Engineer: This site on small ribosomal subunit protein bS20, from Verrucomicrobiota, is largely helical and crowded with arginines and lysines. A binder has to accommodate that positive charge while fitting the few nonpolar side chains among it.

The target sequence is: MMPNTKSAERRVRSTERRRLRNRRVTGKLRRIEKQFRALVTAGKKAEAAAALVEVTSAYAKAAKSGIVHARTADRKKSRLALSVNRIK

The starting nanobody is: EVQLVESGGGLVQAGGSLRLSCAASGFIPSIYEMDWYRQAPGKQRVVVASITSDGITEYSNSVKGRFTISRDNAKNTVYLQMNSLKPEDTAVYYCAALQYLDDGRIHDYWGQGTQVTVSS

Modelled complex:
């Protein structure tokens, strides 16, 4: 059963807008987490701790939007905090 | 649907080695992170090692220098080489994965675990 052409076209555009919005959010998560990991590897504890706040906030916002499951966001928060605490 | 299957657990004497495998079935190649967790009796599940799709690795302090995580993207498999094993490493080891979905969401998967027992 084919939907009417205008309804199908709106649905395709709506789905694409949502996908692009989601990818912008997850792309940001990847970028700021990568920056955070570089600071941890470099041993820059104060800078890593500041970056952790940004990464944690971004994961929390993504979870509220349903882009990542809340359990996954909590797992990331805990893991990344441990990474900072391990810097000497 | 992604399914993770761990293998390679068993009984080993202290000082010995084991290699765990985590094979992902139904995986469509995409950017994802793969982790090993462990849960000792009466303890919380904790991360042991992680590897990103671009090969960045991270380890807990308790295993750093003894354990090595690696991945084979062609086989959709991640490995944990565990050397110089200690009784304190006794736990159920779990594989976990993060997958970026086509609609831009992030989803996680867990395996059922494999037992590692290190005798003194």
């Amino acid at each position: 059963m084919m939907p009417n052409t205008k309804s199908a076209e709106r649905r395709v555009r709506s789905t694409e807008r949502r996908r692009l919005r989601n990818r912008r959010v997850t792309g940001k998560l990847r970028r700021i987490e990568k920056q955070f990991r570089a600071l941890v590897t470099a041993g820059k504890k104060a800078e890593a701790a500041a970056a952790l706040v940004e990464v944690t906030s971004a994961y929390a916002k993504a979870a509220k939007s349903g882009i990542v499951h809340a359990r996954t966001a909590d797992r990331k928060k805990s893991r990344l905090a441990l990474s900072v605490n391990r810097i000497k | 649907e992604v399914q993770l299957v761990e293998s390679g657990g068993g009984l080993v004497q202290a000082g010995g080695s084991l290699r765990l495998s985590c094979a992902a079935s139904g995986f469509i190649p995409s950017i994802y992170e793969m982790d090993w967790y462990r849960q000792a009796p009466g303890k919380q599940r904790v991360v042991v090692a992680s590897i990103t799709s671009d090969g960045i690795t991270e380890y807990s302090n308790s295993v750093k220098g003894r354990f090595t995580i690696s991945r084979d993207n062609a086989k959709n498999t991640v490995y944990l080489q565990m050397n110089s094993l200690k009784p304190e490493d006794t736990a159920v080891y779990y594989c976990a994965a993060l997958q970026y979905l086509d609609d831009g969401r992030i989803h996680d998967y867990w395996g059922q675990g494999t037992q590692v027992t290190v005798s003194s």

Analyst: Every structure and binding effect here is computed, with nothing measured. Numbering runs sequentially along each chain rather than by an antibody scheme. At the start, the binder's Glu33, Asp35, Glu58 and Asp108 pair with basic target residues, while its CDR3 loop lays Tyr100 and Ile106 against the target's Thr26.

Engineer: Does Y32E do anything to binding at all?

Analyst: Yes, it greatly strengthens predicted binding. Tyr32 in CDR1 has no steady partner, whereas glutamate forms a salt bridge with the target's Arg30, the likely source of the gain. Elsewhere, binder Thr52 settles against target Arg37, and binder Asp103 loses its bridge to target Arg18. This becomes the working design.

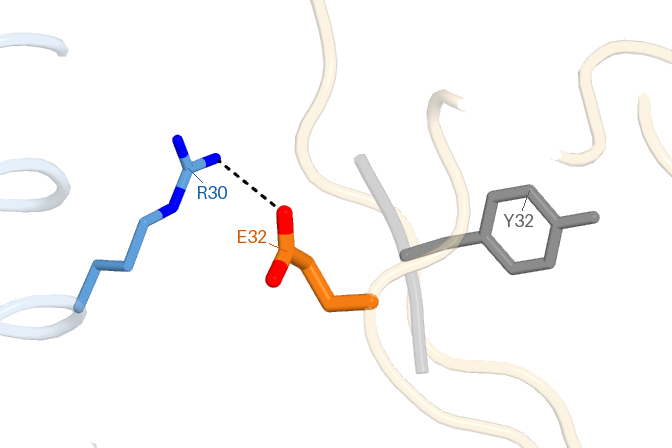
Y32E beside target Arg30, with the old side chain gray, the new one orange and target residues blue. Throughout, dashed lines are the polar contacts of just the one model drawn; some don't hold up in repeat predictions, and the text doesn't count them.

Engineer: Is E58T+R105G+H107S harmful or helpful?

Analyst: Very harmful, the predictions suggest, so it is dropped. In the working design, Glu58 in CDR2 pairs with target Arg37 and Arg86 and hydrogen-bonds to Ser83. In CDR3, Arg105 rests on target Ile67, while His107 has no lasting contact. The variant cannot be placed reliably on the target, and no single mutation can be blamed.

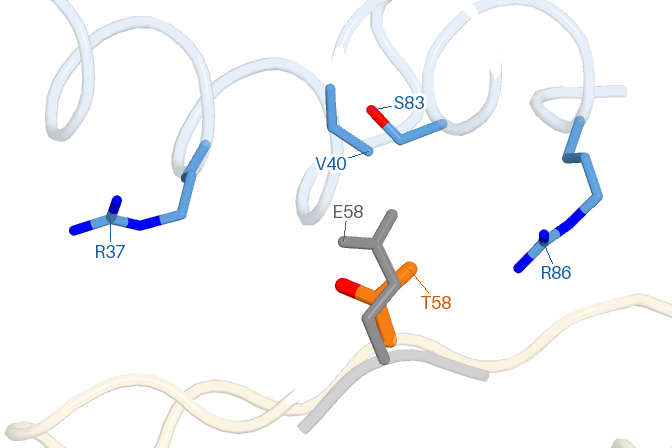
E58T with target Arg37, Val40, Ser83 and Arg86.

Engineer: Does D103S sacrifice binding strength?

Analyst: No, predicted strength is roughly preserved. Asp103 in CDR3 makes a backbone hydrogen bond to target Asn22, while serine only grazes Arg19 and Asn22. Binder Arg105 trades its packing on target Ile67 for a hydrogen bond to the Gly66 backbone. The acid seems dispensable, but with nothing gained, Asp103 stays.

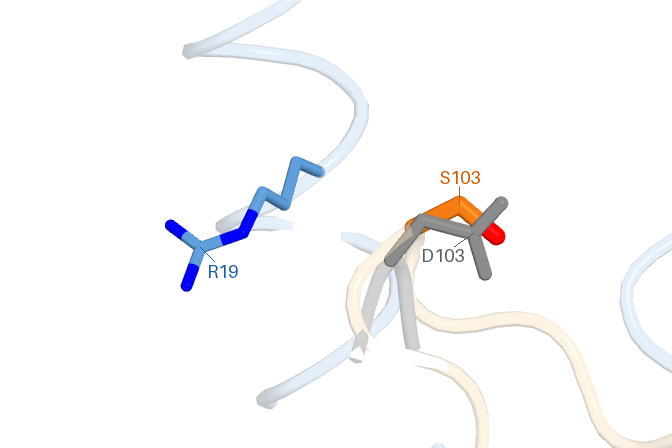
D103S near target Arg19.

Engineer: Is binding better after D103H, or not?

Analyst: No, it is predicted to be far worse. Histidine leans on target Arg19 and gives up the bond to Asn22. Binder Asp102 also loses its backbone bond to Arg19, and Arg105 leaves target Ile67. Since serine is tolerated, the bulkier ring may be disturbing the loop. Asp103 stays again.

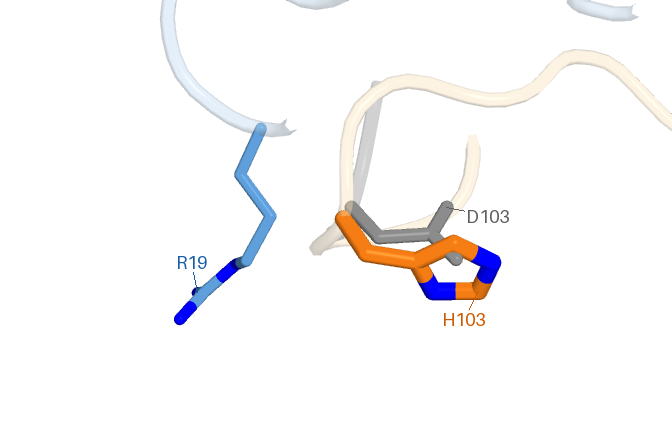
D103H near target Arg19.

Engineer: Does binding survive R105E intact?

Analyst: No, modelled binding weakens sharply, so Arg105 remains. Glutamate replaces the packing on target Ile67 with a salt bridge to Arg18, and binder Asp103 loses its bond to target Asn22. These contacts don't readily explain so large a drop, but an added salt bridge evidently guarantees nothing, even on this basic surface.

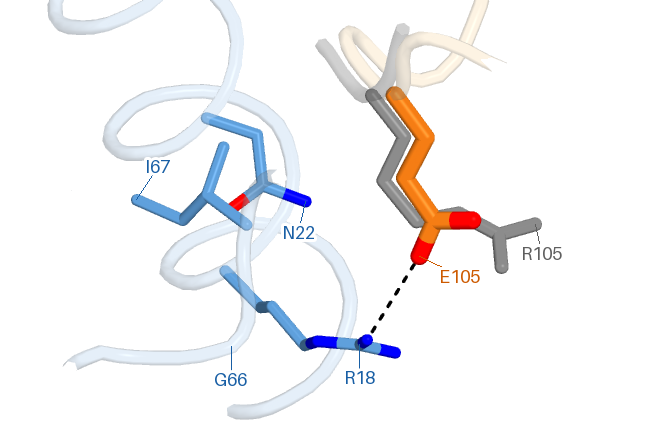
R105E with target Arg18, Asn22, Gly66 and Ile67.

Engineer: After D35Y, does the binder bind the target more or less avidly?

Analyst: Apparently neither; computed binding looks about the same. Asp35 in CDR1 forms a salt bridge with target Arg79, and tyrosine lies against that arginine instead. Binder Ser50 loses its hydrogen bond to Arg79, but binder Tyr59 gains a backbone bond to target Arg86, and Asp102 a bridge to target Arg23. The exchanges may cancel out. The working design keeps Asp35.

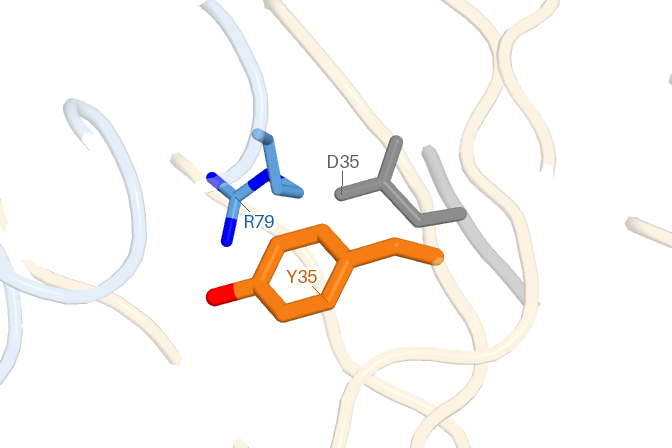
D35Y beside target Arg79.

Engineer: Does I106F do anything to binding?

Analyst: Yes, it severely weakens predicted binding. Ile106 in CDR3 nestles against target Thr26 and Val68, and its backbone hydrogen-bonds to that of Ile67. With phenylalanine, no trustworthy bound arrangement emerges. The ring is plausibly too large for the space, and isoleucine is retained.

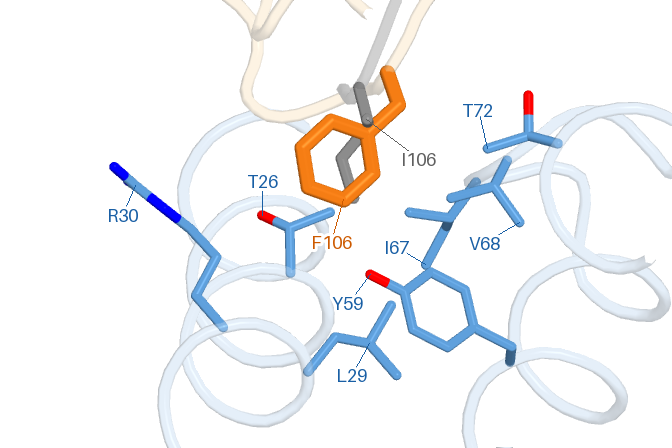
I106F among target residues including Thr26, Leu29, Ile67 and Val68.

Engineer: Is Y100L+D103N+D108S harmful or helpful?

Analyst: Harmful by a wide margin in the predictions, and it is set aside. In the working design's CDR3, Tyr100 lies on target Thr26 and Arg30, Asp103 bonds to target Asn22, and Asp108 both hydrogen-bonds to target Thr72 and pairs with Arg75. Removing a ring and two charges leaves the binder's placement uncertain, and their separate costs are unknown.

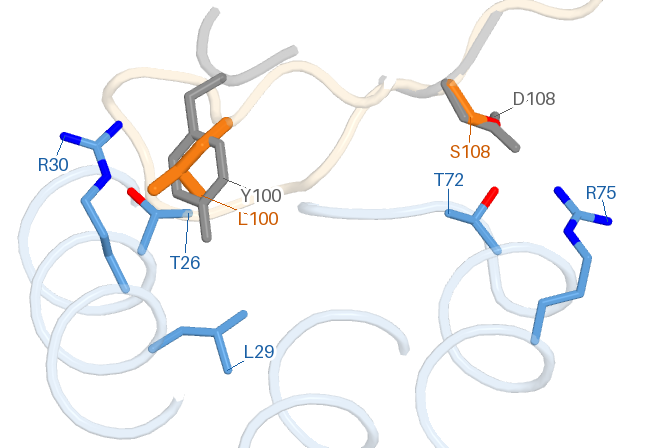
Y100L and D108S, laid onto the earlier design's pose, with target Thr26, Leu29, Arg30, Thr72 and Arg75.

Engineer: Does D102W sacrifice binding strength?

Analyst: Yes, predicted strength falls. Asp102 in CDR3 makes backbone hydrogen bonds to target Arg19 and Arg23, whereas tryptophan only brushes Arg19. The large side chain may keep the backbone from sitting where those bonds can form. Asp102 stays.

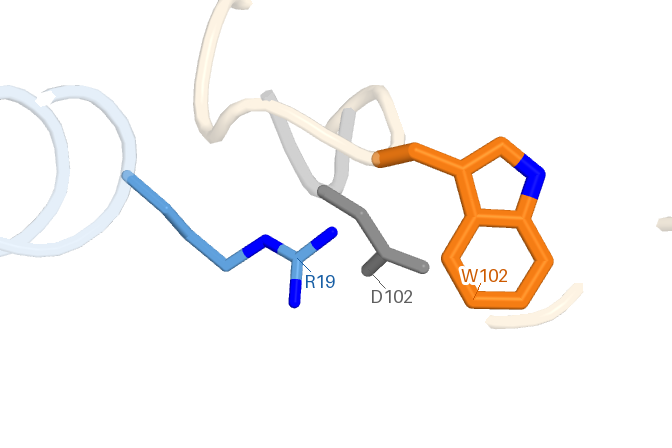
D102W near target Arg19, with the old binder laid onto the new pose.

Engineer: Is binding better after I56Y, or not?

Analyst: Better, yes, as modelled. Ile56 in CDR2 makes no stable contact, but tyrosine lies against target Arg37, and an aromatic face suits arginine's flat, charged end. Arg37 also switches salt-bridge partners, from the binder's Glu33 to its Asp54. I56Y joins the working design.

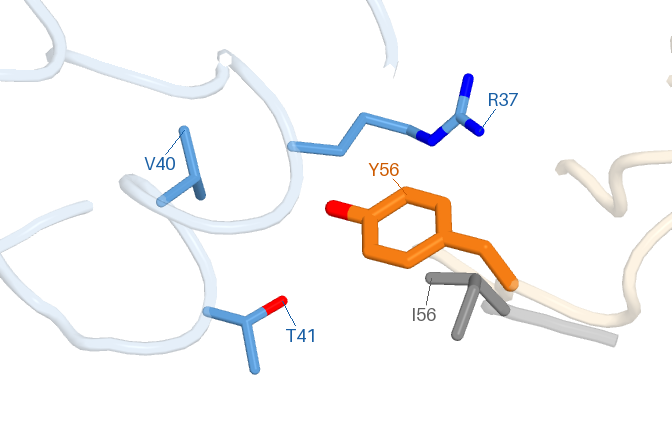
I56Y with target Arg37, Val40 and Thr41.

Engineer: Does binding survive S30G+Y100F+H107S intact?

Analyst: Yes, and it is predicted to improve. Phe100 keeps tyrosine's contacts with target Thr26 and Arg30 and adds Leu29, a nonpolar neighbour that may suit a ring without a hydroxyl. Binder positions 30, in CDR1, and 107 have no steady contact before or after, but could affect loop shape, so the credit belongs to the set. Asp103's bond to target Asn22 and Arg105's packing on target Ile67 are lost. All three mutations carry forward.

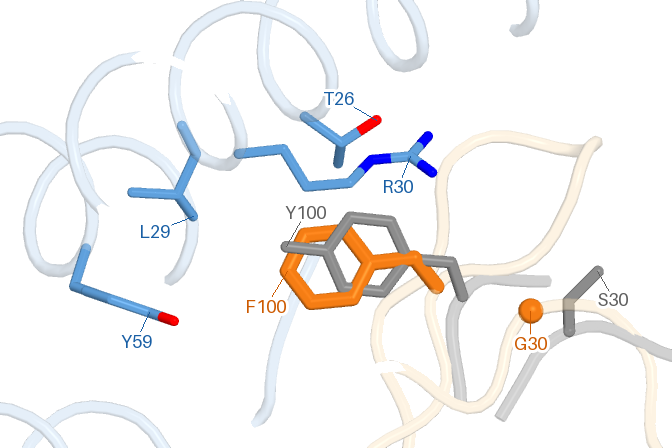
Y100F and S30G, with target Thr26, Leu29, Arg30 and Tyr59.

Engineer: After D54L, does the nanobody bind more or less avidly?

Analyst: Far less avidly, by prediction. Asp54 in CDR2 bridges target Lys34 and Arg37, which leucine cannot do. The binder adopts a different pose, with Leu54 against target Gln35, Ala51 and Glu54. That suggests the aspartate helps set the binding orientation, and it is kept.

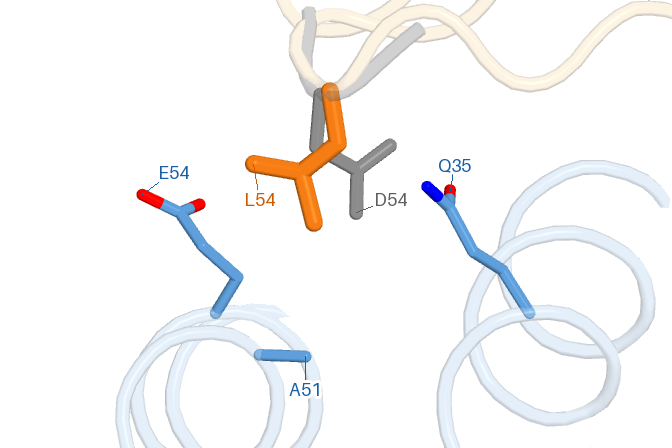
D54L with target Gln35, Ala51 and Glu54, the old binder laid onto the new pose.

Engineer: Does I106T affect binding at all?

Analyst: Yes, computed binding is much weaker. Threonine still touches target Ile67 and Val68 and hydrogen-bonds to the Ile67 backbone, but the backbone-to-backbone pairing and the Thr26 contact disappear. Binder Leu98 also comes off target Lys76. Taken with phenylalanine, this suggests the position needs both isoleucine's shape and its nonpolar surface. Ile106 stays.

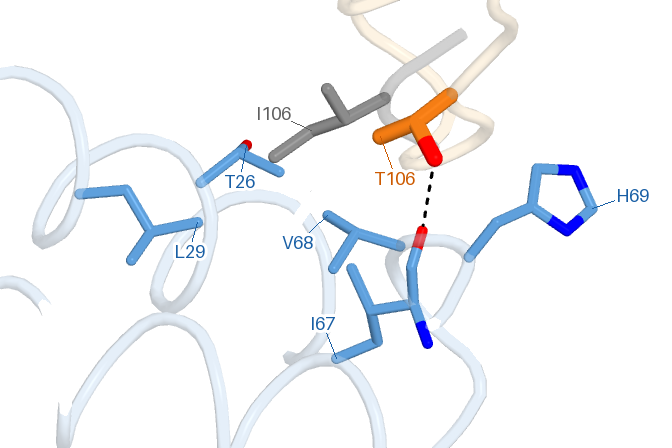
I106T with target Thr26, Leu29, Ile67, Val68 and His69.

Engineer: Is L98T harmful or helpful?

Analyst: Strongly harmful to predicted binding. Leu98 in CDR3 rests against target Lys76, whose long hydrocarbon stem can offer nonpolar surface despite the charged tip. The shorter, more polar threonine holds no contact, probably for lack of reach. Binder Asp103 also loses the packing it now has on target Arg19. Leucine remains.

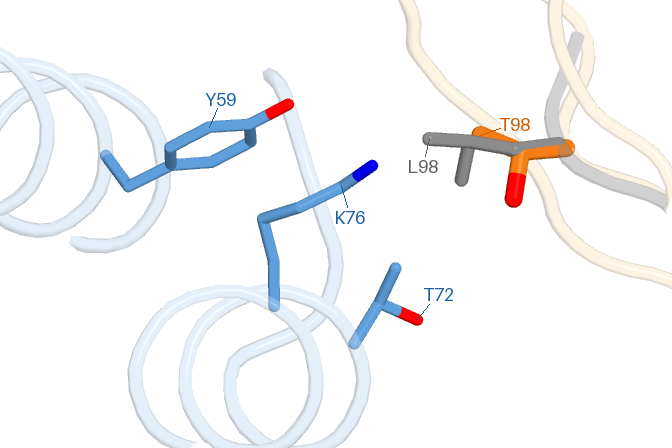
L98T with target Tyr59, Thr72 and Lys76.

Engineer: Does D35N+G104D+R105Y sacrifice binding strength?

Analyst: Yes, a great deal of predicted strength is sacrificed. Beforehand, Asp35 pairs with target Arg79, Gly104 in CDR3 skims target Asn22, Arg23, Thr26 and Ile67, and Arg105 just reaches Ile67. Afterwards there is no dependable pose to inspect. A side chain in place of glycine might crowd the loop, but that mutation is not isolated. None is adopted.

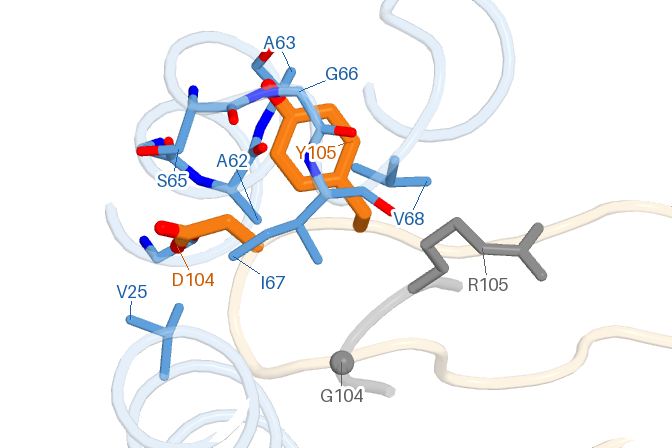
G104D and R105Y, laid onto the earlier design's pose, with target residues including Val25, Lys61, Gly66 and Ile67.

Engineer: Is binding better after Y56I+Q99S+F100Y, or not?

Analyst: No, it is expected to be far worse. Ile56 gives up the packing on target Arg37 and scarcely reaches Thr41, while Tyr100 loses target Leu29. Position 99 in CDR3 has no steady contact either way. Arg37 returns from binder Asp54 to Glu33, binder Tyr59 loses its backbone bond to target Arg86, and Asp103 leaves target Arg19. This fits a preference for Tyr56 and Phe100, although Q99S may contribute. The working design stands.

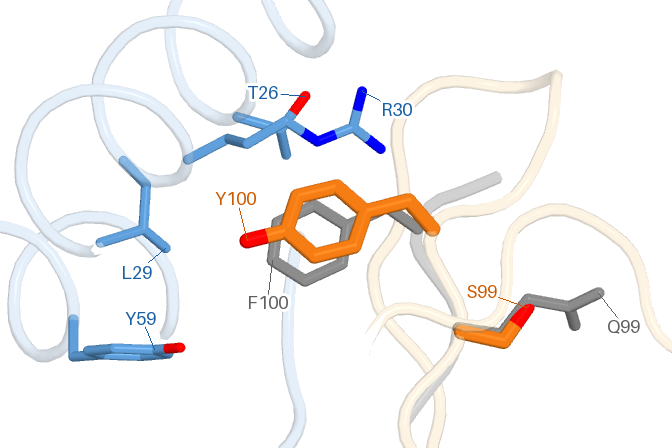
F100Y and Q99S, with target Thr26, Leu29, Arg30 and Tyr59.

Engineer: Does binding survive L98F intact?

Analyst: No, it weakens in the prediction. Phenylalanine meets the target's Tyr59 and Thr72 instead of Lys76, and binder Asp103 again loses target Arg19. Both replacements for Leu98 give up Lys76, and the ring's new contacts seem not to make up for it. Leu98 stays.

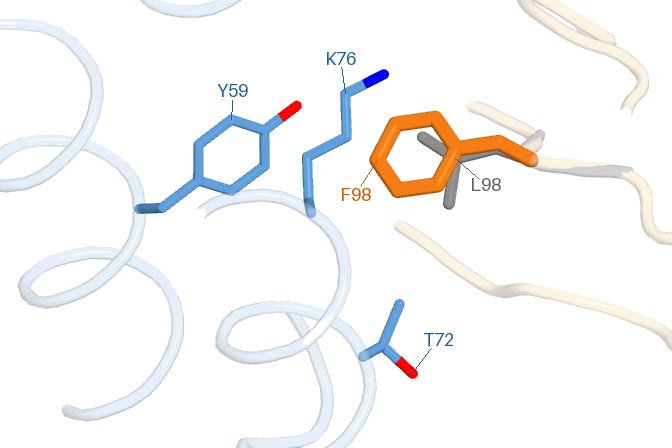
L98F with target Tyr59, Thr72 and Lys76.

Engineer: Which design comes out best overall?

Analyst: The one carrying S30G+Y32E+I56Y+Y100F+H107S. It is predicted to bind far better than the start, with a confidently modelled interface.

Its sequence is: EVQLVESGGGLVQAGGSLRLSCAASGFIPGIEEMDWYRQAPGKQRVVVASITSDGYTEYSNSVKGRFTISRDNAKNTVYLQMNSLKPEDTAVYYCAALQFLDDGRISDYWGQGTQVTVSS

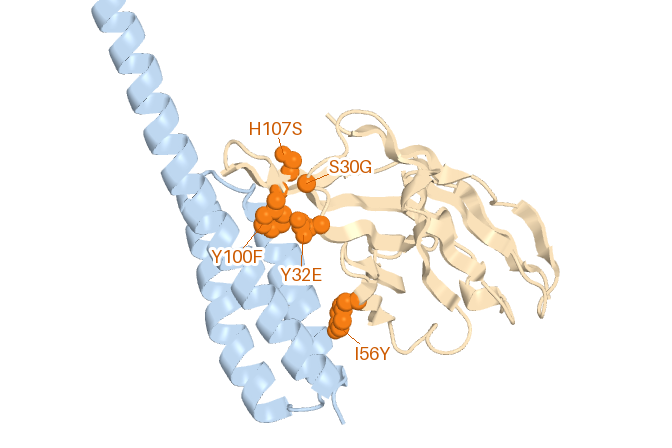
The whole final complex, with the target pale blue, the binder pale orange and side chains that differ from the start as orange spheres.

Engineer: So what does this target want from a binder?

Analyst: The predictions favor acids at particular places, most clearly binder Glu32 facing target Arg30, and binder Asp54 facing Lys34 and Arg37. The binder's Glu33, Asp35, Glu58 and Asp108 extend that network across the target's Arg75, Lys76, Arg79 and Arg86, although position 35 also accepts tyrosine.

They also favor closely fitted packing: an aromatic Tyr56 on target Arg37, an aliphatic Leu98 on target Lys76, and Ile106 against target Thr26, Ile67 and Val68 with its backbone bond intact. Phe100, on target Thr26, Leu29 and Arg30, is favored in the company of binder Gly30 and Ser107.

They argue against the bulky rings tried at binder positions 98, 102, 103 and 106, threonine at 98 or 106, and leucine in place of Asp54. They also disfavor glutamate at 105, despite its salt bridge. Even on so positive a target, an acid's predicted value depends on where it sits.